The target was a DUF2922 domain-containing protein from Bacillaceae.

Target sequence: MDKVLELYFITADEKTAKIQIEDPVEPVDEAKVRAAMNEMIASQAFKNSAGPYVSAKEARLVATTKTTYLF

Starting antibody Fv, with heavy (HC) and light (LC) chains each numbered sequentially: VH: QVQLQQSGAELMKPGASVKISCKATGYPSTHSISEWVKQRPGHGLEWIGEIELDFSVKHYNEKFKGKATFTADKSSNTAYMQLSSLTSEDSAVYYCARVEFDDGIRRFYWGQGTSVTVSS VL: DIKMTQSPSSMYASLGERVTITCKASQDIGNNLNWFQQKPGKSPKTLIYRADYLADGVPSRFSGSGSGQDYSLTISSLEYEDMGIYYCLQFFTNPNTFGSGTKLEIK

All structures and binding changes here came from prediction, not measurement.

The first step combined HC Phe55Tyr, LC Phe91Asp and LC Asn94Thr. Phe55 lay against the target's Ile19, Ile21, Met40 and Phe46, Phe91 grazed its Lys47, and Asn94 hydrogen-bonded to its Lys47 and Asn48. The calculation strongly disfavored the trio. It gave no reliable pose, so contacts could not explain the loss.

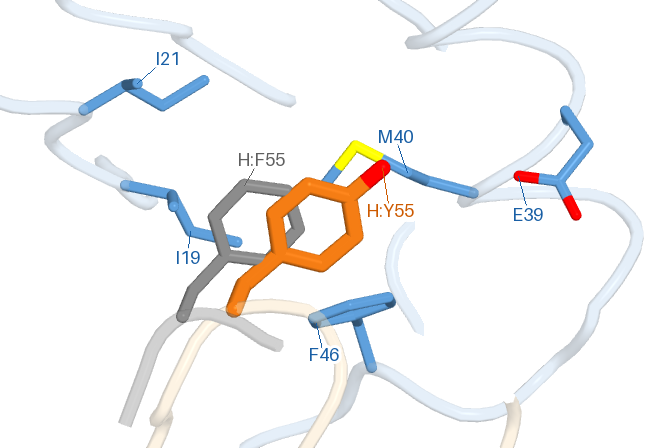
HC Phe55Tyr overlaid on the parent's pose near target Ile19, Ile21, Met40 and Phe46, with the old side chain gray, the new one orange and the target blue. These views use one predicted model apiece and draw its polar contacts as dashes; the text goes by what most predictions agree on, which may be fewer bonds.

Step two tried HC Thr30His, Val57Met and Phe101Ser with LC Phe92Arg. On the target, Thr30 brushed Glu39, Val57 touched Ile19, Phe101 covered Gln44 and Ala45, and Phe92 rested on Pro52. This set was heavily disfavored too. The pose was uncertain, though trading aromatic rings for polar groups may have cost packing.

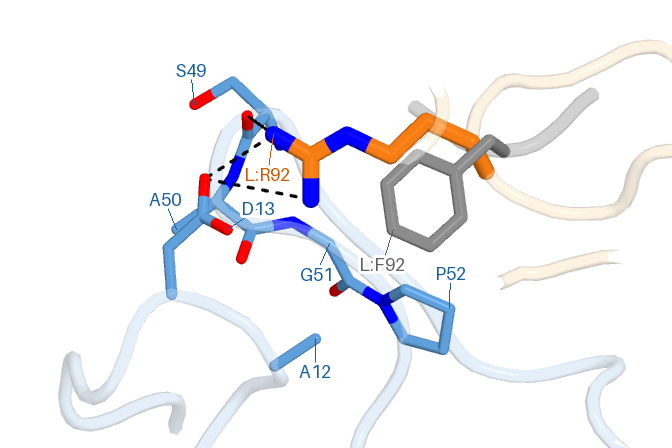
LC Phe92Arg near target Ala12, Ser49 and Pro52.

Next came HC His31Tyr and Ser32Pro with LC Thr93Val and Asn94Thr. His31 touched target Ser43 and Phe46, Ser32 had no lasting contact, Thr93 met target Ser49, and Asn94 held target Lys47 and Asn48. The calculation favored this variant, which became the parent sequence.

Tyr31 hydrogen-bonded to target Glu39 and spread across Glu39, Met40, Ser43, Ala45 and Phe46. Pro32 made no steady contact, and Val93 stayed on Ser49. Thr94 gave up the hydrogen bonds to Lys47 but packed against it, kept the backbone pairing with Asn48 and bonded to the Ser49 backbone. Tyrosine's larger ring and hydroxyl plausibly suited a patch mixing nonpolar surface with an acid, though no swap was tested alone.

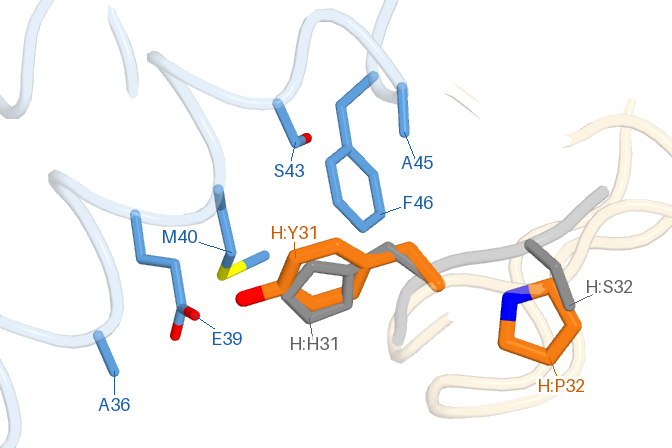
HC His31Tyr and Ser32Pro with target Glu39, Met40, Ser43 and Phe46.

Step four made HC Phe55Tyr, HC Phe101Leu and LC Asn96Glu. Phe55 occupied the hydrophobic patch around target Ile19, Phe101 lay on target Gln44 and Ala45, and Asn96 hydrogen-bonded to target Lys47. Favored by the calculation, these swaps were carried forward.

Tyr55 kept the same partners, Leu101 shifted to target Ser43, and Glu96 formed a salt bridge with Lys47. HC Val57 also reached target Phe46, and HC Arg106 reached Gln44. Giving the lysine an opposite charge was a likely contributor. Since Phe55Tyr and Asn94Thr had now both appeared in improved designs, LC Phe91Asp became the main suspect for step one.

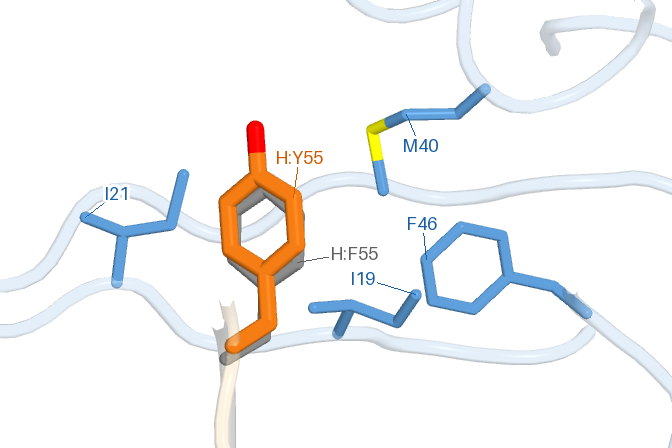
HC Phe55Tyr among target Ile19, Ile21, Met40 and Phe46.

Step five introduced HC Tyr31Leu, HC Glu50Gln and LC Glu96Asp. Tyr31 was bonded to target Glu39, while both glutamates formed salt bridges with target Lys47. The result was disfavored by a wide margin.

Leu31 still touched Glu39 and Phe46 but lost the hydrogen bond, along with Met40 and Ser43. Gln50 bonded to the target's Ala45 backbone instead of pairing with Lys47, whereas Asp96 kept its bridge. Elsewhere, HC Tyr55 traded Phe46 for Ala36, HC Ile33 left Ala45, and HC His59 lost its bond to the Lys47 backbone. Weakening two anchors together probably unsettled their neighbors.

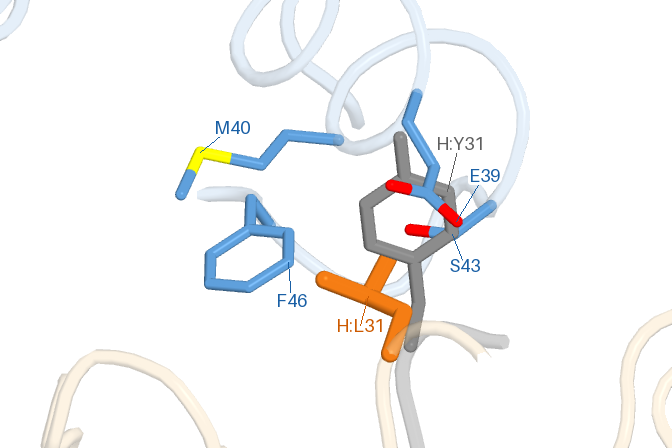
HC Tyr31Leu near target Glu39, Met40, Ser43 and Phe46, with the old binder overlaid on the new pose.

Step six paired HC Thr30Lys with LC Phe91Val. Thr30 had no steady contact in this parent, and Phe91 only skimmed target Lys47. The pair was favored and joined the parent sequence. Lys30 lay against target Glu39 and formed a salt bridge with it, while Val91 remained marginal. The added charge pair seemed the likelier cause, although the swaps were not separated.

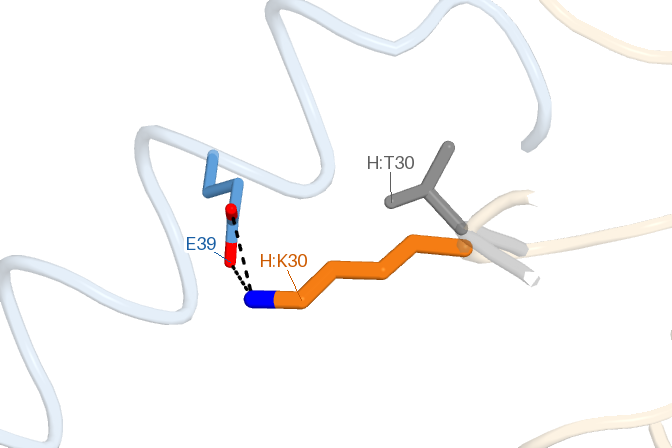
HC Thr30Lys beside target Glu39.

In step seven, HC Tyr31Leu came with HC Glu52Asp. Tyr31 spanned target Glu39, Met40, Ser43 and Phe46, and Glu52 also leaned on Phe46. The calculation came out firmly against them, with no dependable pose. Both replacements were smaller, so coverage of Phe46 may have suffered.

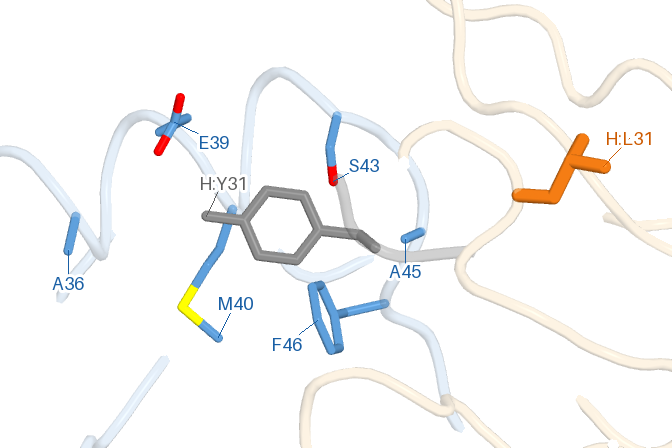
HC Tyr31Leu overlaid on the parent's pose near target Glu39, Met40 and Phe46.

Step eight tested HC Tyr31Arg and Tyr55Arg, at the two rings that shared target Met40 and Phe46. This was strongly disfavored, and the binder could not be placed reliably. Arginine might in principle have paired with target Glu39, but putting charges on largely nonpolar surface was probably costly.

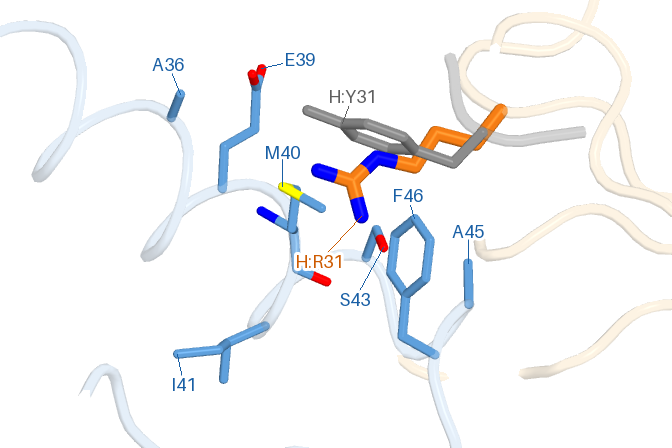
HC Tyr31Arg overlaid on the parent's pose near target Glu39, Met40 and Phe46.

Step nine brought HC Leu101Val with LC Phe92Tyr and Val93Thr, whose old side chains touched target Ser43, Pro52 and Ser49, respectively. The calculation was essentially indifferent, and the parent sequence stayed. Val101 moved to target Gln44 and Ala45, while Tyr92 and Thr93 kept their partners. HC His59 gained contact with Asn48. HC Arg106 exchanged its packing for a bond to the Gln44 backbone and came near the like-charged Lys47. These conservative swaps were apparently tolerated, or their effects canceled.

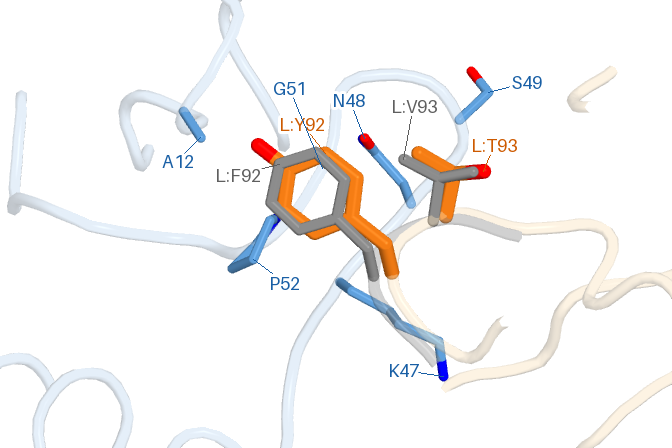
LC Phe92Tyr and Val93Thr near target Ser49 and Pro52.

Step ten changed HC alone, with Tyr55Asn, Val57Phe, His59Asn and Gly104Asp. Tyr55 and Val57 shared target Ile19 and Phe46, His59 bonded to the target's Lys47 backbone, and Gly104 grazed its Gln44. The set was sharply disfavored and gave no trustworthy pose. A small, polar asparagine at 55 would have covered the hydrophobic patch poorly, which was one possible cause.

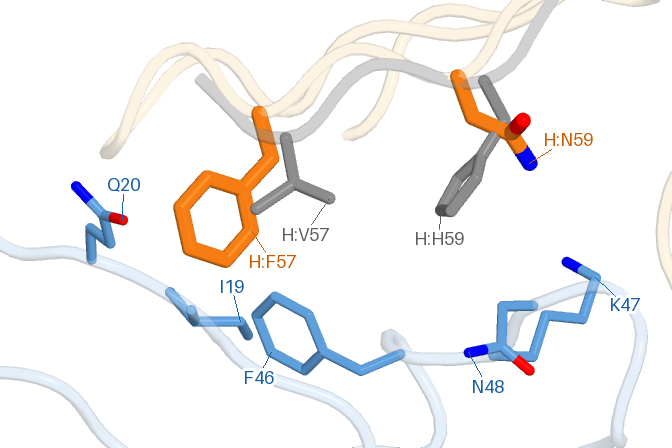
HC Val57Phe and His59Asn overlaid on the parent's pose near target Ile19, Phe46 and Lys47.

HC Gly104Asn and Arg106Leu followed, along with LC Val91Ile and Phe92Leu. Gly104 and Val91 were at the fringes of target Gln44 and Lys47, Arg106 lay along target Gln44 and Ala45, and Phe92 sat on target Pro52. Here too the variant was heavily disfavored. Without a credible pose, the cause stayed unclear.

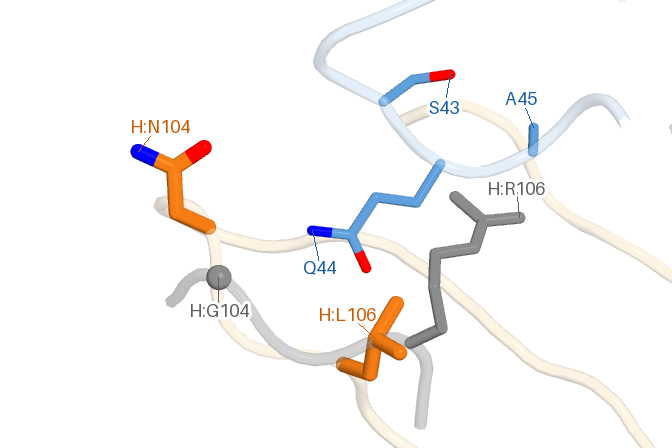
HC Arg106Leu and Gly104Asn overlaid on the parent's pose near target Ser43, Gln44 and Ala45.

Step twelve combined HC Tyr31Ile, Glu52Asp and Arg106Ser with LC Phe92Tyr. Tyr31 and Glu52 both met target Phe46, Arg106 met Gln44 and Ala45, and Phe92 met Pro52. The calculation strongly disfavored them and found no convincing pose. Tyr92 had been accommodated in step nine, so suspicion fell on the shortened HC side chains.

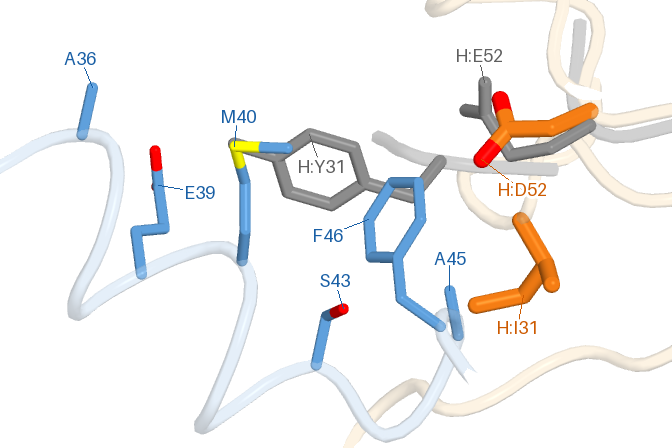
HC Tyr31Ile and Glu52Asp overlaid on the parent's pose near target Glu39, Met40 and Phe46.

Step thirteen tried HC Lys30His, HC Val57Met and LC Val93Glu. Lys30 paired with target Glu39, Val57 touched target Ile19 and Phe46, and Val93 touched target Ser49. It fell far below the parent in the calculation, with its pose unresolved. Mostly neutral histidine would likely have forfeited the salt bridge, though Met57 had also appeared in the disfavored step two.

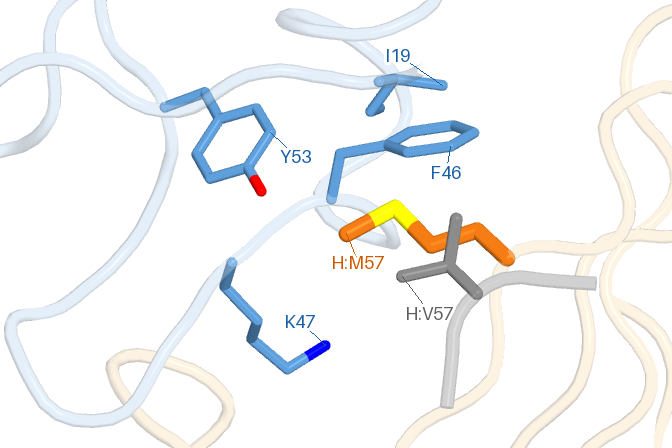
HC Val57Met near target Ile19, Phe46 and Lys47.

Step fourteen joined HC Tyr55Arg to HC Gly104Asp. Tyr55 covered target Ile19, Ile21, Met40 and Phe46, while Gly104 hardly reached target Gln44. The pair was disfavored by a large margin, again without a reliable pose. A charge on the hydrophobic patch was a plausible problem, but every variant that replaced Gly104 had also fared badly.

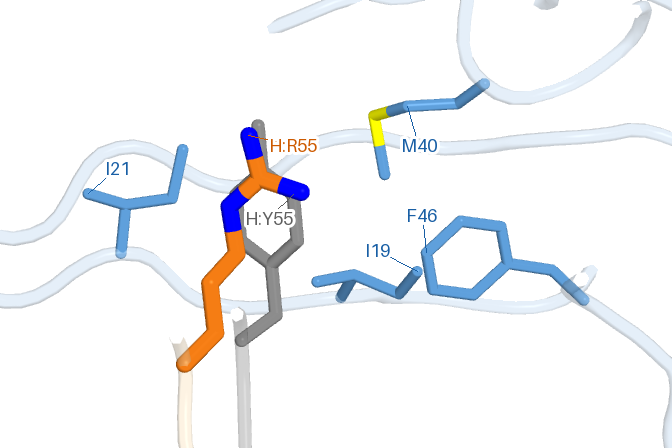
HC Tyr55Arg overlaid on the parent's pose among target Ile19, Ile21, Met40 and Phe46.

Step fifteen made LC Phe92Leu and Thr94Gly. Phe92 rested on target Pro52, and Thr94 packed against target Lys47 and Asn48 while bonding to the Asn48 and Ser49 backbones. The calculation strongly disfavored the change.

Leu92 only skimmed Lys47, Gly51 and Pro52, and Gly94 kept just the backbone bond to Asn48. Farther away, HC Tyr31 lost its hydrogen bond to target Glu39, HC Lys30 stopped packing there, and HC Arg106 left Gln44 and neared Lys47. A looser LC grip on this target loop may have shifted the whole interface.

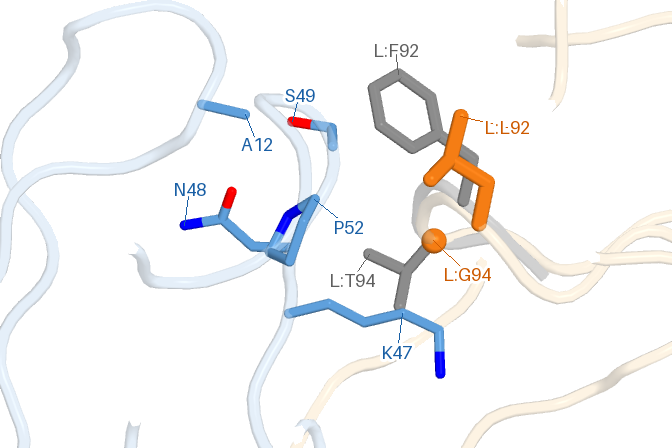
LC Thr94Gly and Phe92Leu near target Lys47, Asn48, Ser49 and Pro52.

The best design was therefore the parent sequence from step six, strongly favored over the start and with a confidently predicted interface. It carried HC Thr30Lys, His31Tyr, Ser32Pro, Phe55Tyr and Phe101Leu, plus LC Phe91Val, Thr93Val, Asn94Thr and Asn96Glu.

Its sequence: VH: QVQLQQSGAELMKPGASVKISCKATGYPSKYPISEWVKQRPGHGLEWIGEIELDYSVKHYNEKFKGKATFTADKSSNTAYMQLSSLTSEDSAVYYCARVELDDGIRRFYWGQGTSVTVSS VL: DIKMTQSPSSMYASLGERVTITCKASQDIGNNLNWFQQKPGKSPKTLIYRADYLADGVPSRFSGSGSGQDYSLTISSLEYEDMGIYYCLQVFVTPETFGSGTKLEIK

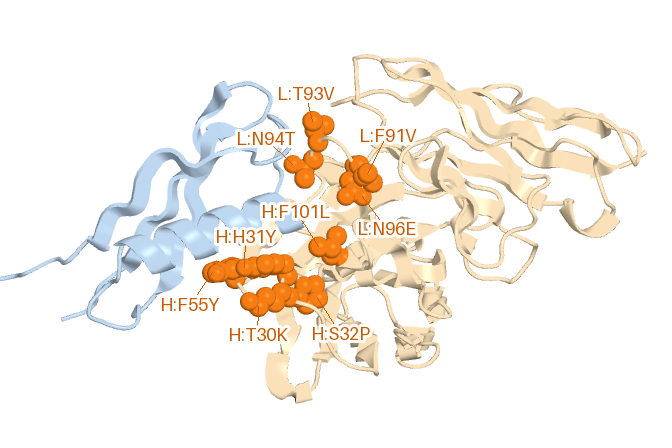
The final complex, with the target pale blue, the binder pale orange and side chains that differ from the start as orange spheres.

Bearing in mind that swaps always came in groups, the predictions favored aromatic cover flanked by matched charges. That meant a ring at HC 55 over target Ile19, Ile21, Met40 and Phe46, and tyrosine at HC 31 reaching from Phe46 to Glu39. Target Glu39 was best served by lysine at HC 30, and target Lys47 by glutamates at HC 50 and LC 96. Along the target's loop, the preference was for threonine at LC 94 against Asn48 and Ser49 and a ring at LC 92 on Pro52, with more latitude at HC 101 and LC 93. The changes to avoid were replacing those rings with aliphatic, small polar or charged side chains, removing the charge pairs, and stripping the side chain from LC 94.